# Substitutions in a nanobody directed at the RRM domain of Modulo

The target was the RNA recognition motif (RRM) domain of the DNA-binding protein Modulo from Drosophila melanogaster. The site lay mainly on its β-strands, extending to nearby loops and one helix residue. No binding was measured, and all structures and outcomes were computed predictions.

Target sequence: QIVFVTNLPNEYLHKDLVALFAKFGRLSALQRFTNLNGNKSVLIAFDTSTGAEAVLQAKPKALTLGDNVLSVSQPRN

Starting nanobody (VHH) sequence: EVQLVESGGGLVQPGGSLTLSCAASGSGVRILFEAWYRQAPGKKRELVAGIFDNGRTFYMDSVKGRFTISRDNAKNSVYLQMNSLRAEDTAVYYCTAFVEYYRTGEDEFYWGQGTLVTVSS

Computed backbone of the complex, before any changes:
């Protein structure tokens, strides 16, 4: 299951991003993108839907990286 | 705007093989990520395999070693080679693409209409 992540801080370590989301479940993949306007986003694939569901229900404190509360969503139909 | 068209679904015996195709069309976008999902009757849609724009692939545990995702950039197409098929692989398979628009920098997920795969003895 895929979670789309935005509102990343200007600076962060890849390992901190991985560690944050690994708390919700085992990751199959994590890929960072820099949008054309310079904004950063991340796609995260969990091995099971349980991890992705936990991220979507998590409280803002659990989704904080540096000073930013990360925004999370699923791909829409 | 982007359009995704899946093909290659059909009826196959257990242990058999199928190749699914997903042709992408549209201008003014950068494709960042493509994936296959599937939805069996009465179940939630689940991720199967994905491929990033840098060529890196990943697979869910249930299909590792049996399925292979690949991309042909010249044809703007993504493929899912499915081998050693089992009854539990029966589902509607959907292609999705995560794109970014050059003009605005906005991003969106697009979905195909799906192709049915039936694995039955």

Residues are numbered sequentially along each chain, without an antibody scheme. Each substitution was made in the nanobody that stood best at the time, called the current lead.

1. F52L altered a CDR2 phenylalanine that rested on target strand residues A29, Q31, F33 and L43. The variant was predicted to bind less tightly than the current lead and was discarded. It could not be placed confidently on the target; leucine may cover this broad patch less well than a flat ring.

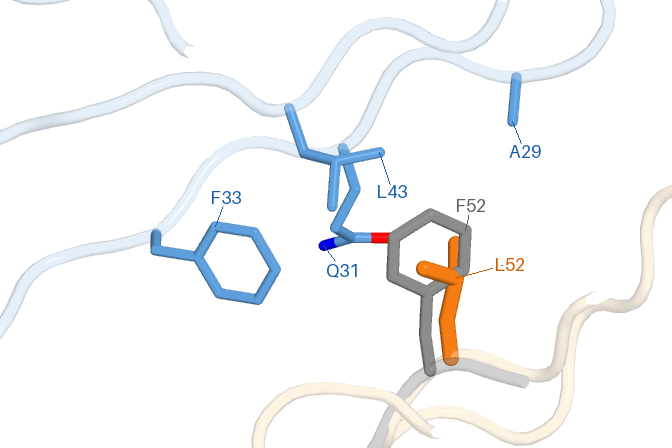
F52L near target A29, Q31, F33 and L43, with the old side chain gray, the new one orange and target residues blue. Each close-up shows one of several predicted models, with close polar atoms joined by dashes; the text goes by what most predictions agree on, which may be fewer bonds.

2. F58M replaced another CDR2 ring, which lay against target A29 and A45. Compared with the current lead, predicted binding was worse, so F58 stayed. No reliable pose emerged, but flexible methionine plausibly fits the shallow alanine surface less well than a rigid ring.

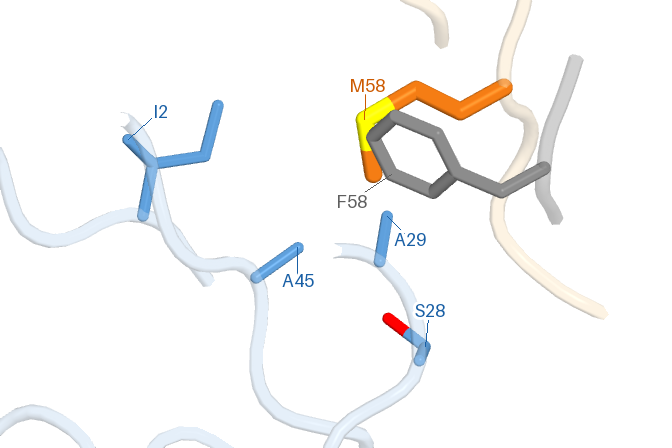
F58M beside target I2, S28, A29 and A45.

3. F109Y added a hydroxyl to the CDR3 ring touching target P75. The variant was expected to bind less avidly than the current lead and was set aside. Its placement was uncertain, leaving no contacts to explain the loss.

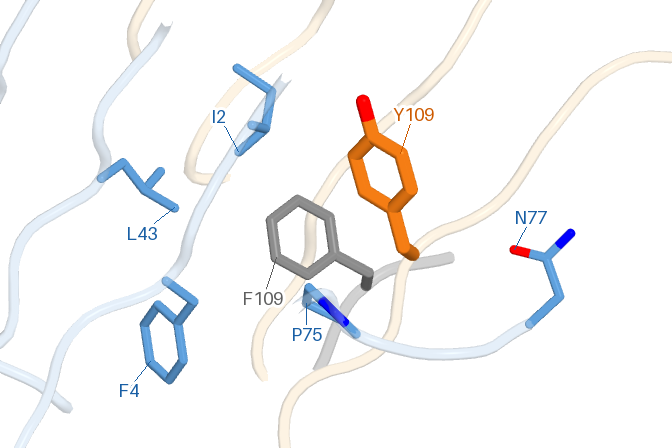
F109Y with target I2, F4, L43, P75 and N77.

4. F52Q put a polar amide where the CDR2 ring met target A29, Q31, F33 and L43. Its modelled effect was to reduce binding, and F52 was retained. No dependable geometry was obtained, though glutamine would seem a poor partner for this largely nonpolar patch.

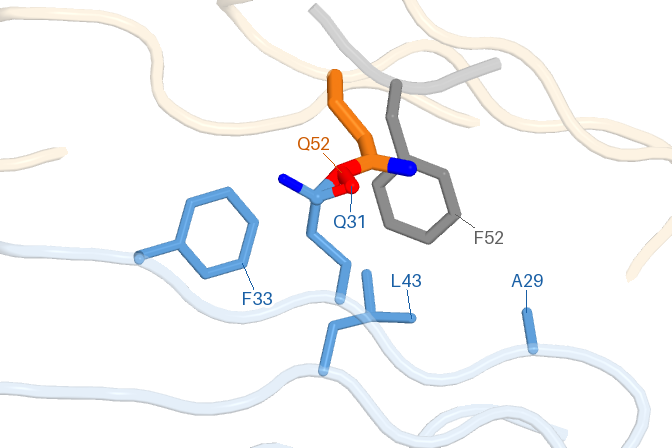
F52Q facing target A29, Q31, F33 and L43.

5. D107Y exchanged a CDR3 aspartate that only grazed target F4 and N35. The substitution was expected to improve binding, and the variant became the current lead. Tyrosine packed against target F4, N35 and S41 and hydrogen-bonded to S41, while binder W111 gained contact with target N77. The ring probably filled space that the short, charged aspartate had left open.

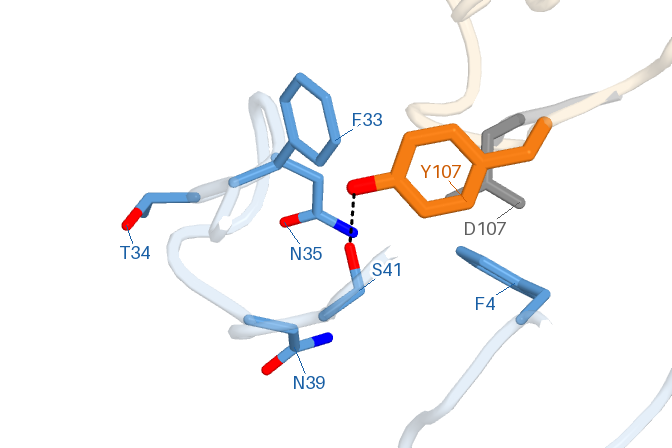
D107Y among target F4, F33, T34, N35, N39 and S41.

6. Y107F removed the hydroxyl from that tyrosine, which touched target F4 and N35 and bonded to S41. Of the two designs, the better predicted binder was the variant, which became the current lead. Phenylalanine kept the packing on F4 and N35 but left S41, and binder W111 lost its hydrogen bond to the target R76 backbone. These losses do not explain the gain, but suggest that the ring mattered more than its hydroxyl.

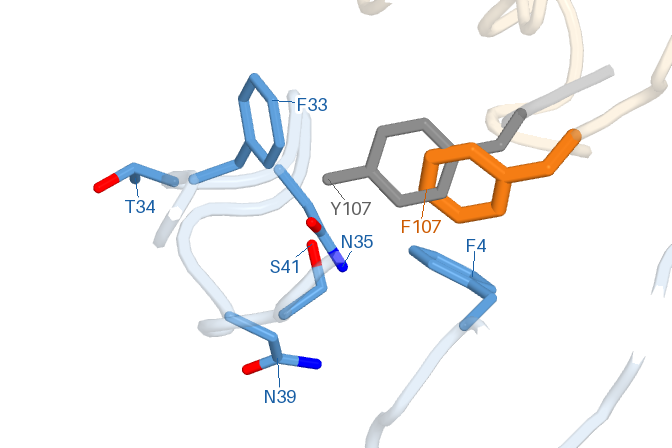
Y107F among target F4, F33, T34, N35, N39 and S41.

7. F33L shrank the binder's own F33, a CDR1 residue resting on target I2 and L43. The variant was predicted to bind more tightly than the current lead and replaced it. Leucine kept both partners. Elsewhere, binder L47 gained packing on target Q1, binder F58 reached target S28, and the binder D61 backbone hydrogen-bonded to target D47. The smaller side chain may have let the surfaces settle closer together.

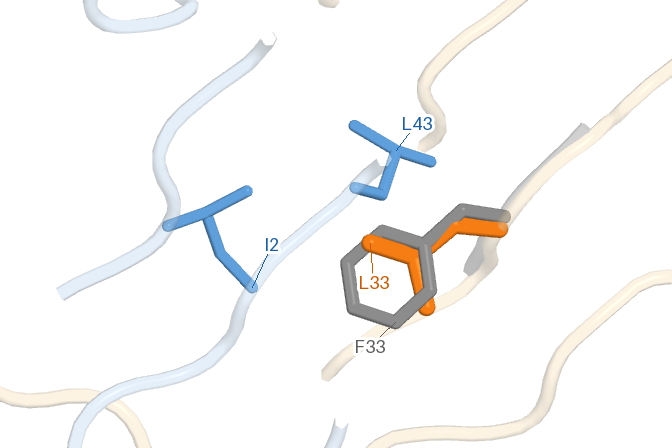
Binder F33L against target I2 and L43.

8. F107Y restored the hydroxyl to the CDR3 ring lying on target F4 and N35. Against the current lead, computed binding was worse, and F107 stayed. Tyrosine kept both contacts without bonding to target S41, and binder D61 lost its backbone bond and packing with target D47. Consistent with trial 6, the hydroxyl may cost more to remove from water than it repays here.

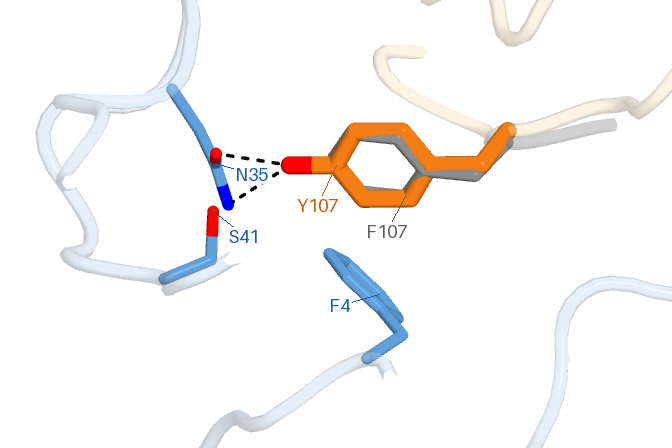
F107Y beside target F4, N35 and S41.

9. F52P introduced proline at the CDR2 position covering target A29, Q31, F33 and L43. The variant was expected to bind far less avidly than the current lead and was dropped. Its pose was unresolved; besides removing the ring, proline may have distorted the local backbone.

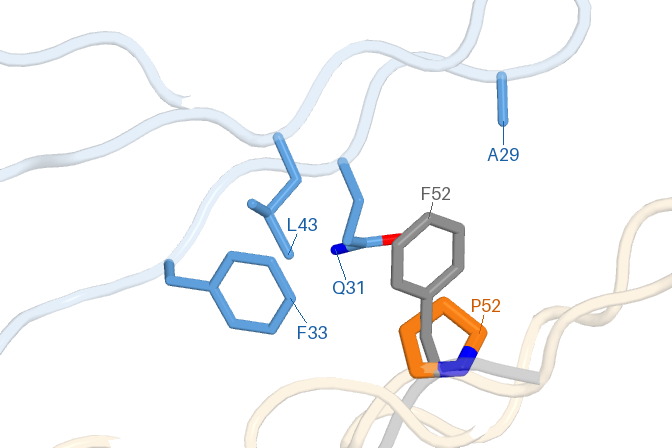
F52P facing target A29, Q31, F33 and L43.

10. F109E put an acid in place of the CDR3 ring, which by then touched target P75 and R76. It did essentially nothing to predicted binding and was not adopted. Glutamate kept both contacts and hydrogen-bonded to the R76 backbone, while binder D61 lost its bond and packing with target D47. The gain and losses may have cancelled.

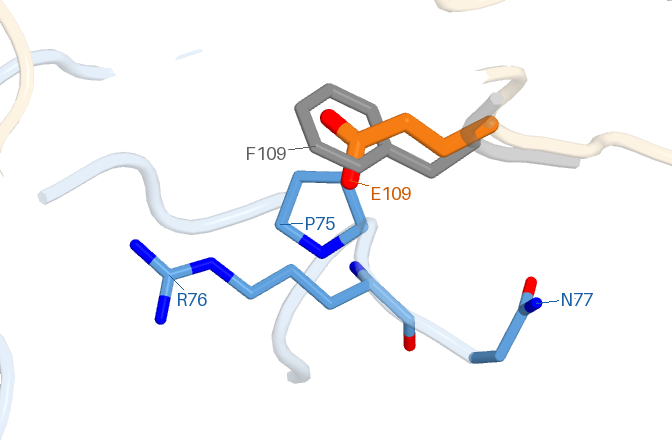
F109E alongside target P75, R76 and N77.

11. R30S shortened a CDR1 arginine that hydrogen-bonded to the target T34 backbone and leaned on target L36. The substitution was expected to weaken binding greatly, so R30 remained. Serine made no stable contact, binder D61 lost its bond and packing with target D47, and binder F109 left target R76. Serine was presumably too short to anchor this edge of the interface.

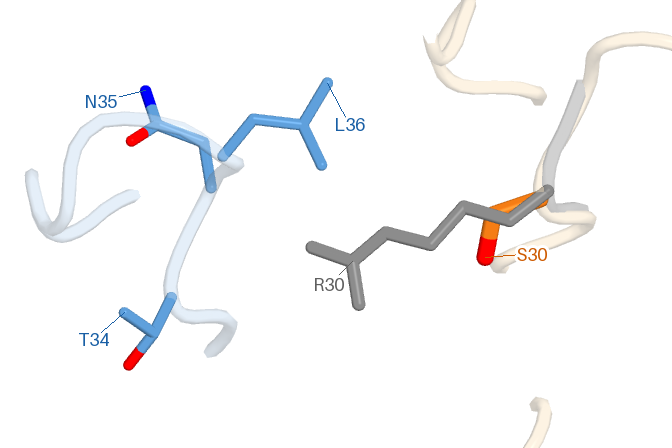
R30S near target T34, N35 and L36.

12. F58Q placed an amide where the CDR2 ring covered target S28, A29 and A45. Of the two designs, the current lead was by far the better predicted binder and was kept. The variant had no trustworthy pose. Together with F58M, this suggested a need for a flat, nonpolar side chain.

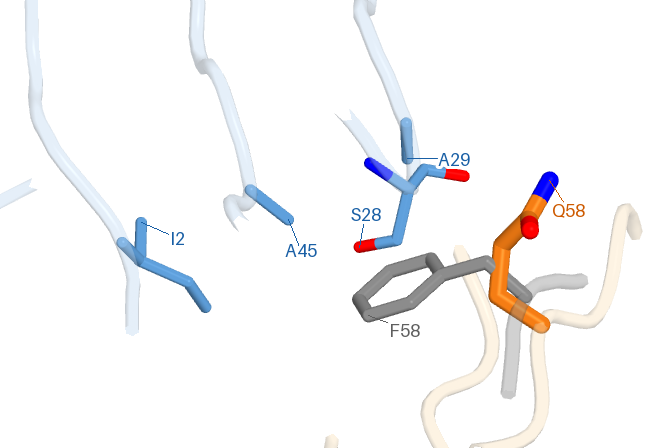
F58Q beside target I2, S28, A29 and A45.

13. F109Y was tried in the presence of binder L33 and F107, where the old ring touched target P75 and R76. The variant was predicted to bind about as tightly as the current lead and was not carried forward. Tyrosine preserved both contacts, although binder D61 lost its bond and packing with target D47. The contrast with trial 3 implied that the effect depended on the surrounding design.

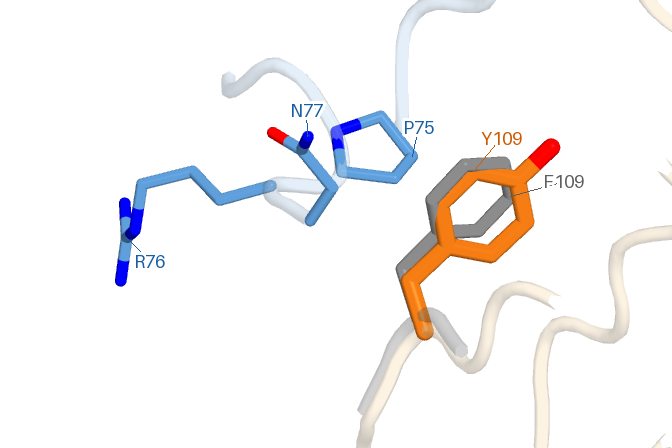
F109Y alongside target P75, R76 and N77.

14. F107L swapped the CDR3 ring on target F4 and N35 for a branched aliphatic side chain. Relative to the current lead, modelled binding was worse, and F107 was retained. Leucine touched F4 but not N35, suggesting that a ring was better able to span both.

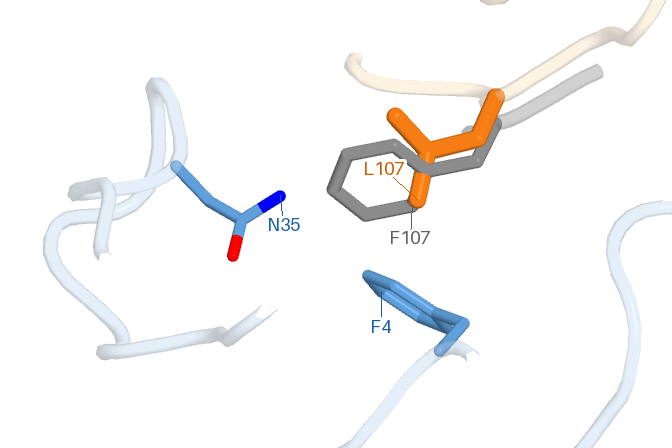
F107L against target F4 and N35.

15. R30L substituted a nonpolar residue for the CDR1 arginine that engaged the target T34 backbone and L36. The variant was expected to bind far less avidly than the current lead and was rejected. Leucine merely brushed L36, and binder D61 and F109 suffered the same losses as in trial 11. Both reach and hydrogen-bond donation therefore seemed important.

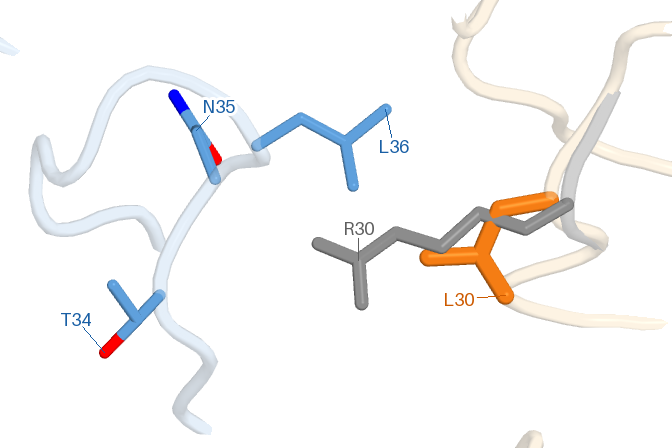
R30L near target T34, N35 and L36.

16. F98W enlarged a CDR3 ring seated on target F4, L43 and P75. Its computed effect was to reduce binding, so F98 stayed. Tryptophan kept those partners, but the binder L47 backbone lost a hydrogen bond to target Q1, and binder D61 lost its bond and packing with target D47. The extra bulk may have pushed neighbouring surfaces apart.

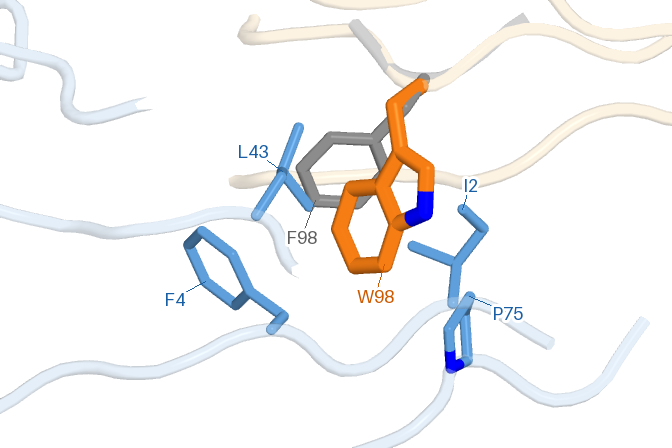
F98W with target I2, F4, L43 and P75.

17. R56N shortened a CDR2 arginine that hydrogen-bonded to target Q31 and the target L30 backbone. The substitution was expected to leave binding much as it was, and the current lead stood. Asparagine kept only the bond to Q31, suggesting that the charge and the L30 bond were dispensable.

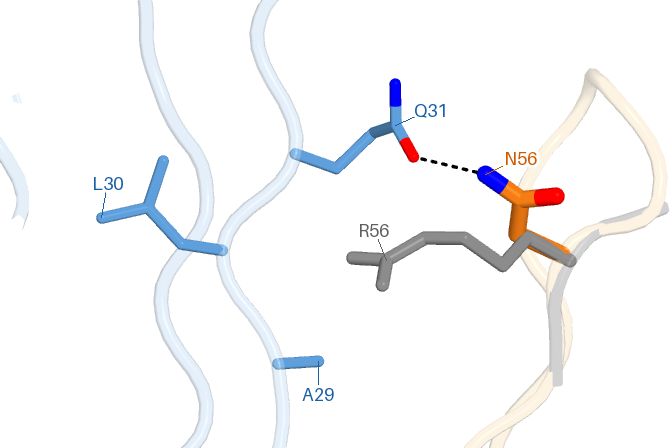
R56N beside target A29, L30 and Q31.

The best design overall came from trial 7 and carried F33L and D107F, the latter reached by way of tyrosine. It was predicted to bind far better than the starting nanobody, with moderate confidence in the modelled interface.

Final sequence: EVQLVESGGGLVQPGGSLTLSCAASGSGVRILLEAWYRQAPGKKRELVAGIFDNGRTFYMDSVKGRFTISRDNAKNSVYLQMNSLRAEDTAVYYCTAFVEYYRTGEFEFYWGQGTLVTVSS

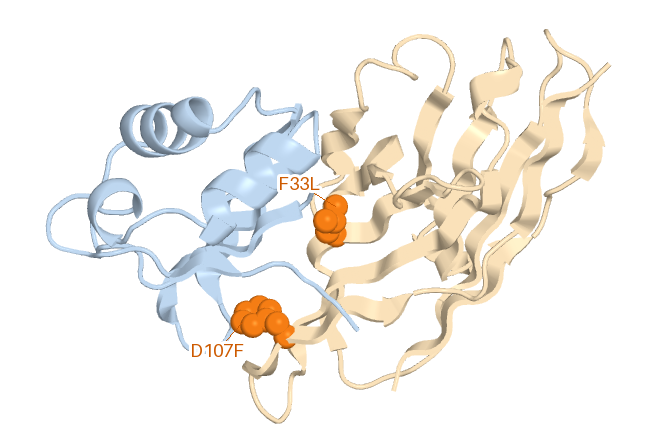
The final complex, with the target pale blue, the binder pale orange and side chains that differ from the start as orange spheres.

Taken together, the predictions favored closely fitted nonpolar side chains across the target's strands. Phenylalanine was the best residue tried at binder position 52 (on target A29, Q31, F33 and L43), 58 (on S28, A29 and A45), 98 (on F4, L43 and P75) and 107 (on F4 and N35). Leucine was preferred to phenylalanine at binder position 33, against target I2 and L43, and position 30 favored arginine, which reached the target T34 backbone. In the final design, position 56 tolerated asparagine and position 109 glutamate or tyrosine, without predicted gain. The predictions argued against removing the rings at 52, 58 or 107, adding a hydroxyl at 107, enlarging 98, or shortening R30.